Engineer: A histidine on a strand of molybdopterin adenylyltransferase lies at the heart of this site, and the binder is an 81-residue miniprotein.

The target sequence is MTALLKIGLVSVSDRASAGVYQDQGIPELQAWLEQALVDPFHLETRLIPDEQPVIEQTLKELVDEQGCHLVLTTGGTGPAKRDVTPDATLAVADREMPGFGEQMRQVSLHFVPTAILSRQVGVIRKESLILNLPGQPKAIKETLEGVKDKEGNVLVKGIFSAVPYCLQLINGLYIDTKPEIIESFRPKSARRENLEK

The starting design is ERVRRRFDVRLDDAALDRIIDFLLDYERRHGFGFRFNVITPRDPSRSRPLVTVIVDFVRPDEASARRLARAYRAALARARR

This is the structural model for those sequences.
């Protein structure tokens, strides 16, 4: 079986899916992934309304049928009645990964105190990692790569620093990031040069 | 300097799988200086997604880009059959 990284990108937006407004979430995610990843990848994209059954079915399809190693959602993570993305994500999860949600809020808290209103989560379903990202395009990049000062020093680490190793642990896929965008971390024993081959 | 080549085509799932296999095989044989990405937006009302293939060469030359384009078009013709 080929080891092509397969990523599901899900934009959750009533207005965008109805054609009222042009979705910016998927293009932002696509652009960031193109810049940040060394490895080739295949994107499976979906633009869907803020309906919990639709989100659940979409996540299950991307994991169970499409075999995505990673699924990234954007939108629907606030406290409003129709913000149900985290609820749908937890409903299809095998295990919650609370550290991802915690770190995403730390990134957002750097900019605004209302970051505590975000309900985003990270979970594992089967051998796939599912991460809820914020809906605003600027916040997507900040969440993934973190926050740097003008000199390039990391002030807050982005969550994508942990994603390559997480994927290696849960599905064996080995990917790297471009360090100028974000450094990813692996213990020495898990680095490619130290794996048995 | 990078030479970027983008190919937009409508494929069914079987043809898409064959194109991905071609790209992976091509990358394996020419890995130095070649990278690709495939994008498949899905509309549940359609059986043939638009497949956007973006190929980035790390150390490009125009002859290599022409060879890839020729090989890809041949692979595309085969995949659609």
């Amino acid at each position: 079986m080929t080891a092509l990284l397969k990523i599901g990108l899900v934009s959750v937006s009533d207005r965008a899916s109805a054609g009222v407004y042009q979705d910016q979430g998927i293009p932002e995610l696509q652009a960031w992934l193109e810049q940040a990843l060394v490895d080739p990848f295949h994107l499976e994209t979906r633009l869907i309304p803020d309906e919990q059954p639709v989100i659940e079915q979409t996540l299950k399809e991307l994991v169970d049928e499409q075999g995505c190693h990673l699924v990234l959602t954007t939108g629907g993570t606030g406290p409003a009645k129709r913000d149900v993305t985290p609820d749908a994500t937890l409903a299809v999860a095998d295990r919650e990964m609370p550290g991802f949600g915690e770190q995403m809020r730390q990134v957002s808290l750097h900019f605004v105190p209302t970051a505590i209103l975000s309900r985003q989560v990270g979970v594992i379903r089967k051998e796939s990692l599912i991460l809820n990202l914020p809906g605003q395009p600027k916040a997507i990049k900040e969440t993934l790569e973190g926050v740097k000062d003008k000199e390039g020093n990391v002030l807050v680490k982005g969550i994508f620093s942990a994603v390559p190793y997480c994927l290696q642990l849960i599905n064996g896929l080995y990917i790297d990031t471009k360090p100028e965008i974000i450094e990813s971390f692996r213990p020495k024993s898990a680095r490619r040069e130290n794996l048995e081959k | 300097e990078r030479v970027r080549r983008r190919f937009d085509v409508r494929l069914d799932d079987a043809a898409l799988d064959r194109i991905i296999d071609f790209l992976l095989d091509y990358e394996r044989r020419h890995g130095f200086g070649f990278r690709f990405n495939v994008i498949t937006p899905r509309d549940p009302s359609r059986s043939r997604p638009l497949v956007t293939v973006i190929v980035d060469f790390v150390r490009p030359d125009e002859a290599s880009a022409r060879r890839l384009a020729r090989a890809y078009r041949a692979a595309l013709a085969r995949a659609r059959r």

How do they meet?

Analyst: The binder's second strand pairs with the target strand around His42, through backbone hydrogen bonds to Phe41, Leu43 and Thr45. Its first helix rests on the target's Leu4, Pro40 and His42. Every structure and outcome here is a computational prediction, with nothing measured.

Engineer: Take L16F/L24V/E27K/R42L. In the binder's first helix, Leu16 grazes the target's His42, Leu24 rests on Leu4 and Glu27 on Pro40. The binder's loop residue Arg42 forms a salt bridge with Glu44 and a backbone bond with Thr45. Tighter or looser binding?

Analyst: Predicted to be far looser, with no reliable placement on the target. Leucine cannot make that salt bridge and valine shortens a contacting side chain, but no single change can be blamed.

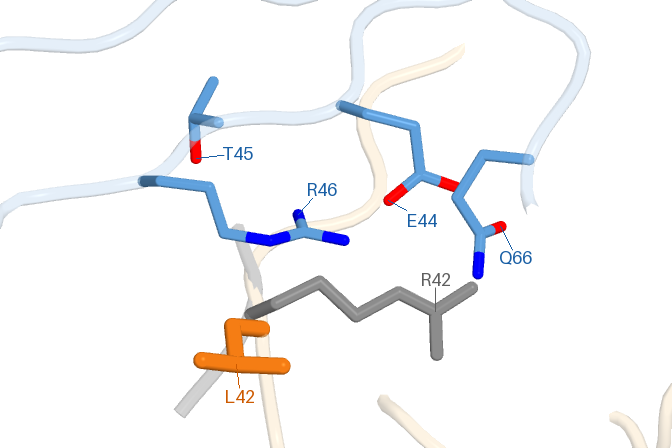
R42L is shown near the target's Glu44, Thr45 and Arg46, with the old side chain gray, the new one orange and target residues blue. Throughout, dashed lines are the polar contacts of just the one model drawn; the text counts only contacts that most of the models share.

Engineer: Phe36, on the binder's pairing strand, lies against the target's Leu4 and Pro40. Is F36L worse at binding than the starting design?

Analyst: Yes, far worse in the prediction, and its position becomes uncertain. Leucine is also hydrophobic, so the patch probably needs the ring's broad, flat face.

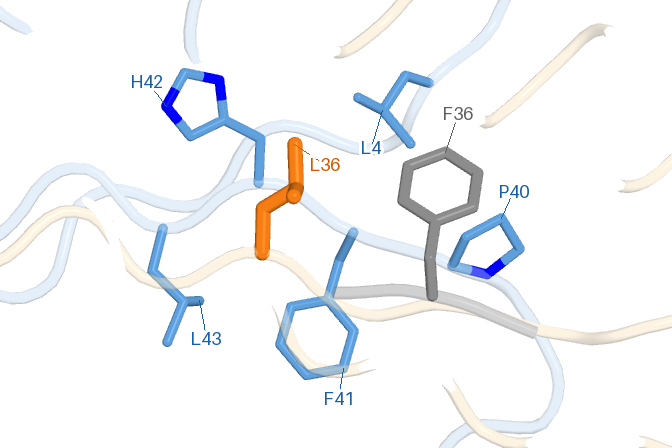
F36L is laid onto the earlier pose, beside the target's Leu4, Pro40 and Phe41.

Engineer: How does F36M, replacing that same ring on Leu4 and Pro40, compare in affinity?

Analyst: It is predicted to fall short, again without a dependable pose, though less severely than leucine. Flexible methionine may adapt somewhat better while still covering less than a ring.

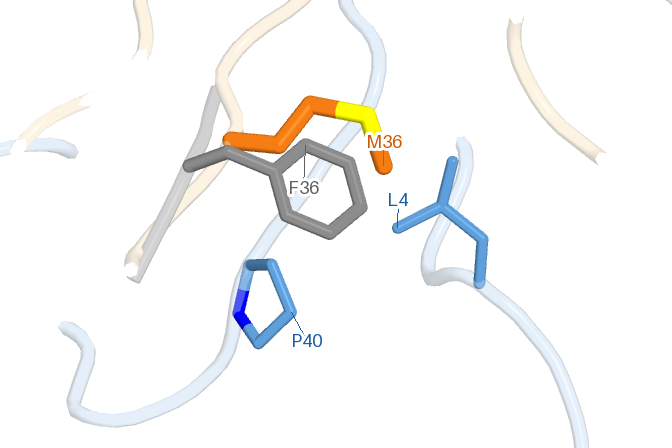
F36M is shown with the target's Leu4 and Pro40.

Engineer: In R35E/F36Y/P41D/I54A, the binder's Arg35 hydrogen-bonds to the target backbone at Glu34 and Leu37, and Phe36 covers Leu4 and Pro40. Pro41 skims the target's Thr45, and Ile54, on the third strand, skims Glu34. Stronger, weaker or unchanged?

Analyst: Much weaker, as modelled, with no trustworthy pose. Glutamate cannot donate arginine's hydrogen bonds and adds negative charge near the target's Glu34 and Asp39, though the other changes may also contribute.

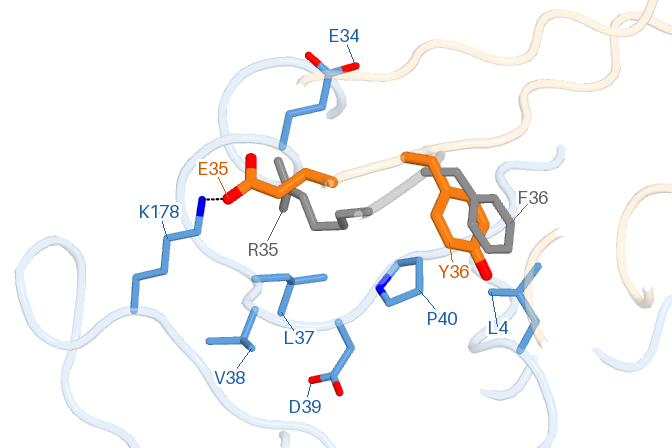
R35E and F36Y are shown with the target's Leu4, Glu34, Leu37, Asp39 and Pro40.

Engineer: R4N/F36I/I39S/T40Y changes the binder's Arg4, a first-strand residue brushing the target's Glu34, along with Phe36 on its patch and Ile39 on Leu43. The binder's Thr40 hydrogen-bonds to His42 and lies against Glu44. Tighter or looser?

Analyst: Far looser by prediction, and the docking is unresolved. The ring goes, serine offers Leu43 little hydrophobic surface, and tyrosine probably cannot reproduce threonine's short hydrogen bond. Their separate costs are unknown.

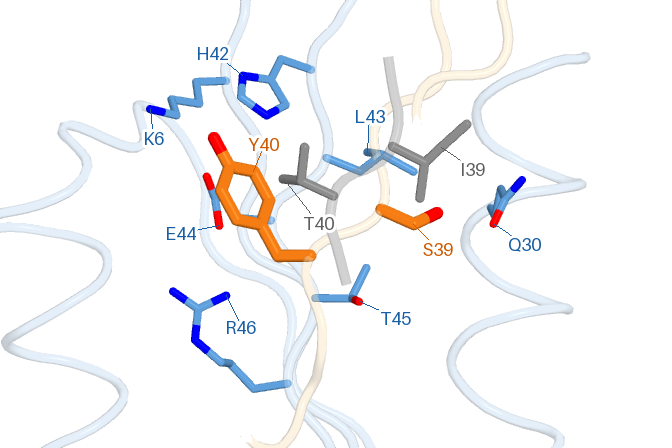
T40Y and I39S are laid onto the earlier pose, near the target's His42, Leu43 and Glu44.

Engineer: R4Y alone replaces the binder arginine that brushes the target's Glu34. Does it bind worse?

Analyst: Yes, it is expected to. Tyr4 finds no lasting contact. Even a glancing arginine may help by placing positive charge near that glutamate.

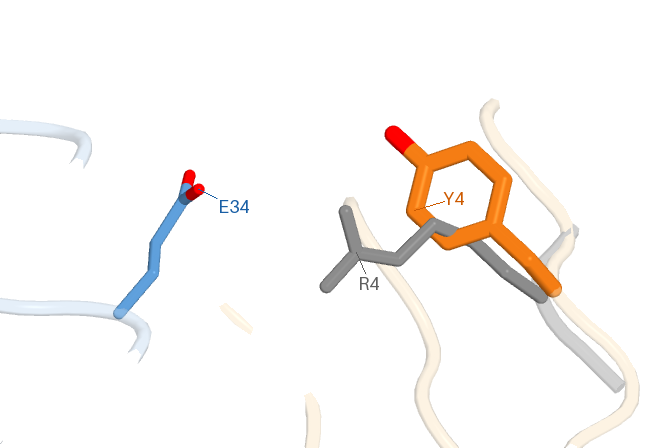
R4Y is shown beside the target's Glu34.

Engineer: How does N37I/A65L compare with the starting design? The binder's Asn37 lies against the target's Phe41, while Ala65, in the second helix, has no regular target contact.

Analyst: It outperforms it in predicted affinity and becomes the best design so far. Ile37 touches both Phe41 and Glu34, and the binder's Arg35 now leans on Asp39 and Pro40. Isoleucine favors strands and suits an aromatic neighbor, making it the likelier cause. Leu65 stays off the interface, but could help indirectly.

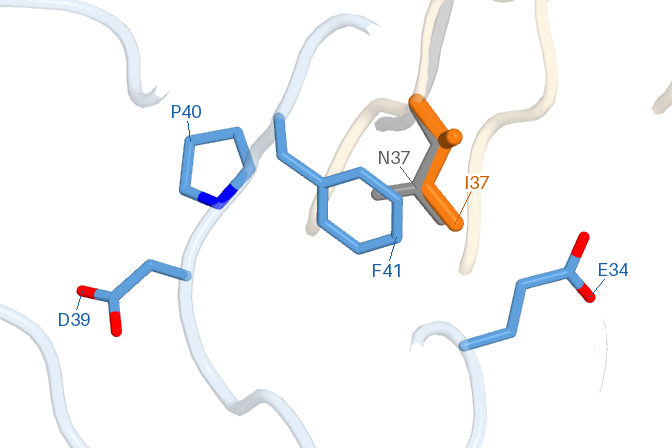
N37I is shown with the target's Glu34 and Phe41.

Engineer: In that design, the binder's Phe36 covers Leu4 and Pro40 and makes a backbone bond to the target's Phe41. Is F36Y stronger, weaker or unchanged?

Analyst: Much weaker in the model, with no convincing pose. Only a hydroxyl is added, so a ring is not enough. The polar tip may fit poorly in these hydrophobic surroundings.

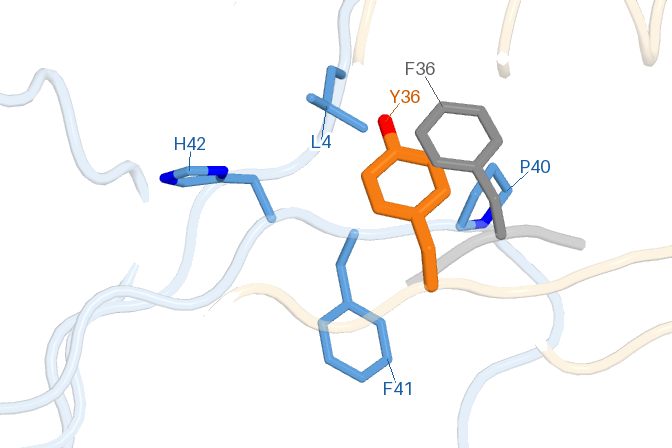
F36Y is shown with the target's Leu4, Pro40 and Phe41.

Engineer: Consider R4E/I37N/P41R/S64A. The binder's Arg4 now has a salt bridge to the target's Glu34, Ile37 touches Glu34 and Phe41, Pro41 skims Thr45, and Ser64 is off the interface. Tighter or looser?

Analyst: Looser, the prediction says. Glu4 loses the bridge. Asn37 keeps Phe41 and hydrogen-bonds to its backbone, but Arg35 leaves Asp39 and Pro40, and Phe36 loses its backbone bond. The charge reversal and the lost isoleucine are both plausible causes.

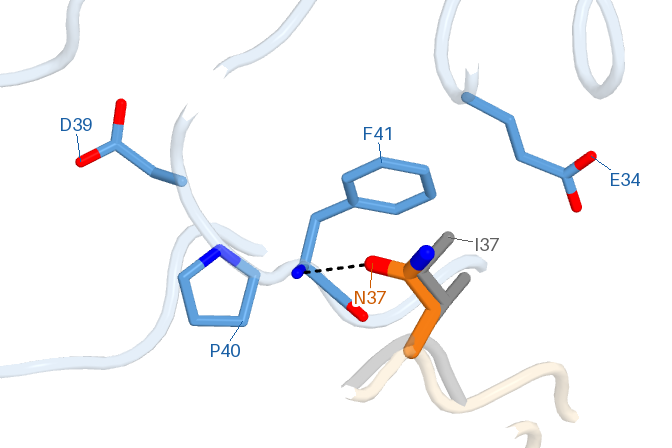
I37N is shown with the target's Glu34, Asp39, Pro40 and Phe41.

Engineer: The binder's Glu27 now only grazes the target's Pro40. Is E27R worse at binding than the best design so far?

Analyst: No, it is predicted to be better, and it carries forward. Arg27 settles against Pro40. Its long chain can cover the proline, and its positive charge probably suits the target's neighboring Asp39 better than glutamate does.

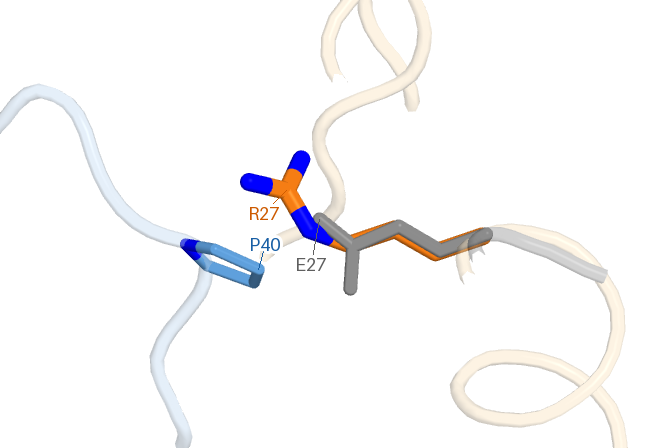
E27R is shown beside the target's Pro40.

Engineer: How does R27S/I37R/T40N/I54T compare? It replaces the binder's Arg27 on the target's Pro40, Ile37 on Glu34 and Phe41, Thr40 with its His42 hydrogen bond, and Ile54, which brushes Gln30 and Glu34.

Analyst: Its computed affinity falls far short, and no clear pose emerges. Serine has little reach, and the pairing strand loses branched residues that favor its shape. Any of these could matter.

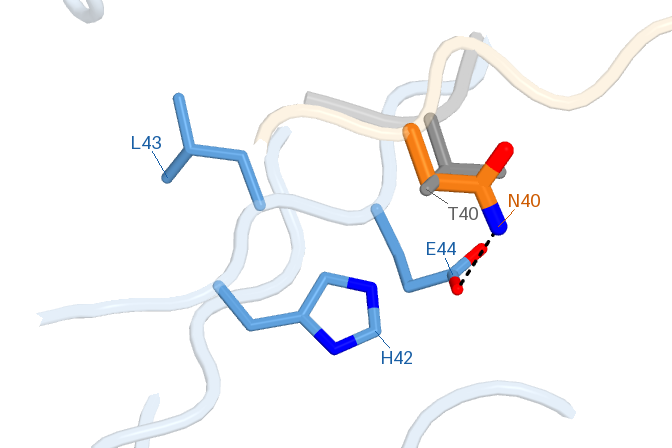
T40N is shown with the target's His42, Leu43 and Glu44.

Engineer: In G33S/P41R/V55G/L68F, the binder's Pro41 skims the target's Thr45, while Gly33 in a loop, Val55 in the third strand and Leu68 in the second helix make no regular contact. Stronger, weaker or unchanged?

Analyst: Stronger by prediction, so this becomes the best design so far. Arg41 still only skims Thr45, the others stay clear, and the binder's Arg42 loses its backbone bond to Thr45. The contacts do not explain the gain.

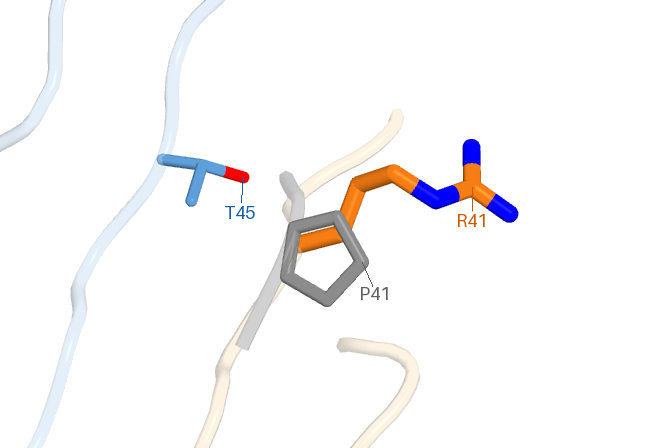
P41R is shown beside the target's Thr45.

Engineer: Next is L24F/R27E/F36Y/I37F. The binder's Leu24 rests on the target's Leu4, and Arg27 touches Pro40 and now forms a salt bridge with Asp39. Phe36 covers Leu4 and Pro40, and Ile37 meets Glu34 and Phe41. Tighter or looser?

Analyst: Far looser, as computed. Phe24 leaves Leu4 and merely brushes the target's Met1 and Thr2, while Glu27 loses the bridge. Tyr36 and Phe37 touch the same partners as before, but tyrosine has already fared badly alone, so touching need not mean fitting.

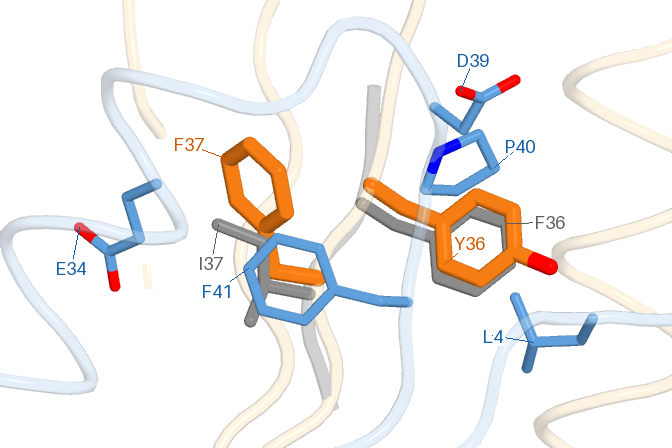
F36Y and I37F are shown with the target's Leu4, Glu34, Pro40 and Phe41.

Engineer: Is L16A/D21Y/R28Q/I37N worse at binding? In the binder's first helix, Leu16 grazes the target's His42, Asp21 has no regular partner and Arg28 grazes Met1. Ile37 sits on Glu34 and Phe41.

Analyst: Yes, worse in the prediction. Tyr21 gains Met1, but Ala16 loses touch and Arg27 loses its bridge. With Asn37, Arg35 again leaves Asp39 and Pro40. That repetition suggests isoleucine helps seat its neighbors, though no mutant isolates it.

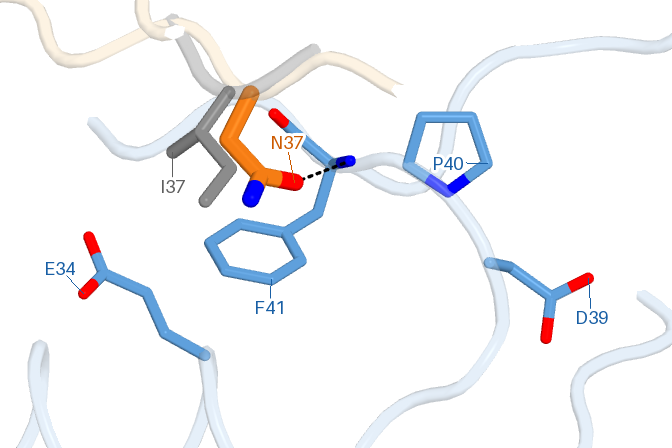
I37N is shown near the target's Glu34, Asp39, Pro40 and Phe41.

Engineer: How does I37F/V38S compare? Besides Ile37 on Glu34 and Phe41, it changes the binder's Val38, which lies against the target's His42 and makes backbone bonds with Phe41 and Leu43.

Analyst: It is predicted to fall well short, with no credible placement. Serine has the same backbone groups, but less hydrophobic surface and less preference for strands, which may loosen the pairing. Phe37 could share the blame.

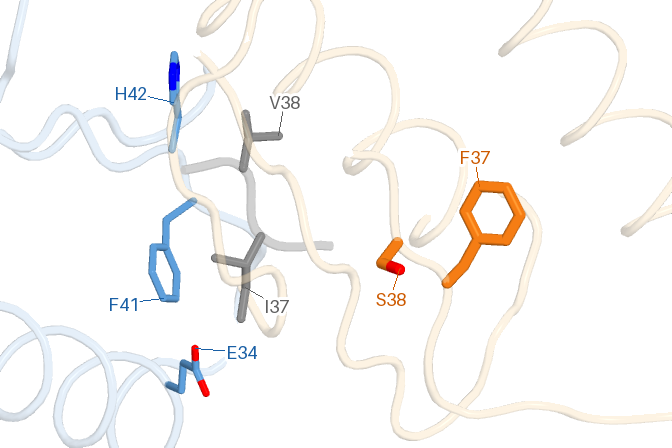
V38S and I37F are laid onto the earlier pose, by the target's Glu34, Phe41 and His42.

Engineer: D12S changes a binder loop residue with no regular target contact. Stronger, weaker or unchanged?

Analyst: Essentially unchanged in predicted binding, and it is not kept. Ser12 also stays clear of the target, which probably explains the indifference.

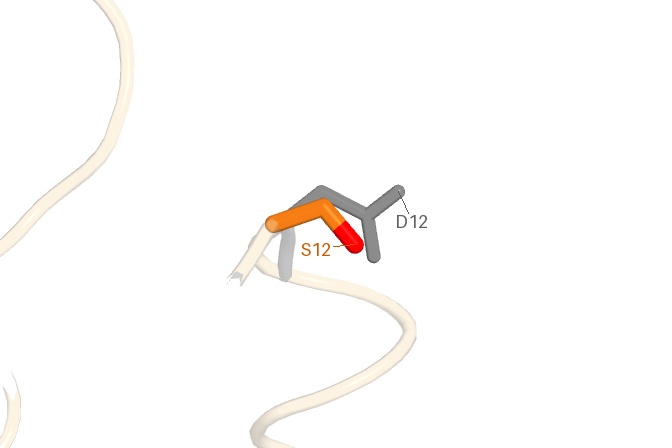
D12S is shown with no target residue close enough to draw.

Engineer: D17A/F32P/D56E/R67A changes the binder's first helix, a loop, its third strand and its second helix, all at positions without regular target contact. Tighter or looser?

Analyst: Tighter, according to the prediction, and it is kept. Glu56 comes near the target's Glu34, a like charge, and the rest stay clear, so the contacts offer no explanation. An effect on the binder's own fold is possible.

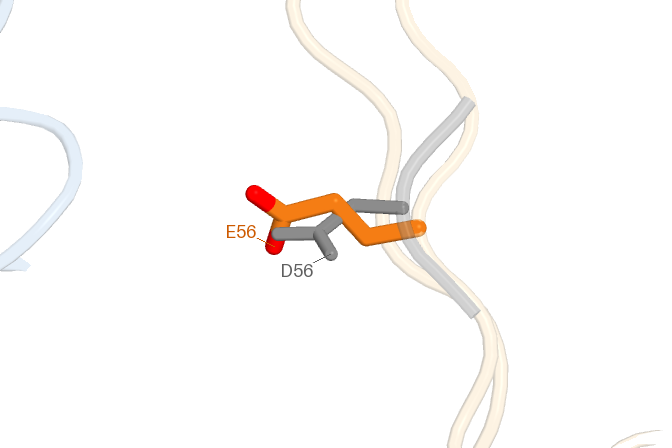
D56E is shown with no target residue near enough to draw.

Engineer: Which design is best overall?

Analyst: That last mutant, which combines N37I/A65L, E27R, G33S/P41R/V55G/L68F and D17A/F32P/D56E/R67A. It is predicted to bind far better than the starting design, with a confidently modelled interface.

Its sequence is ERVRRRFDVRLDDAALARIIDFLLDYRRRHGPSFRFIVITRRDPSRSRPLVTVIGEFVRPDEASLRAFARAYRAALARARR

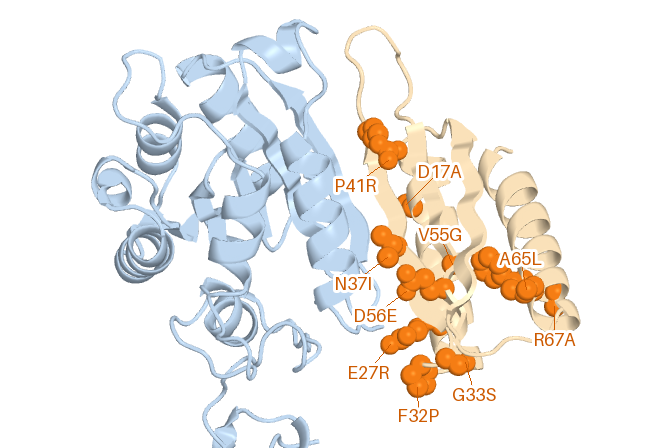
The final complex has the target in pale blue, the binder in pale orange and side chains that differ from the start as orange spheres.

Engineer: So what does this target want from a binder?

Analyst: The predictions favor a strand paired with the target from Phe41 to Thr45. The clearest need is phenylalanine at binder position 36, over the target's Leu4 and Pro40. Branched side chains suit the stretch that follows: Ile37 against Phe41, Val38 against His42, Ile39 against Leu43, and Thr40 hydrogen-bonding to His42. The binder's Leu24 adds cover on Leu4. Those preferences are less certain, since they rest on combined changes.

Around this core, the predictions favor arginines: binder positions 4, 27 and 42 pair with the target's Glu34, Asp39 and Glu44 respectively, while Arg35 hydrogen-bonds to the target backbone. They argue against leucine, methionine or tyrosine at binder position 36, against losing the positive charge at 4 or making 27 acidic, and, more tentatively, against replacing the branched residues from 37 to 40 with polar or bulky ones.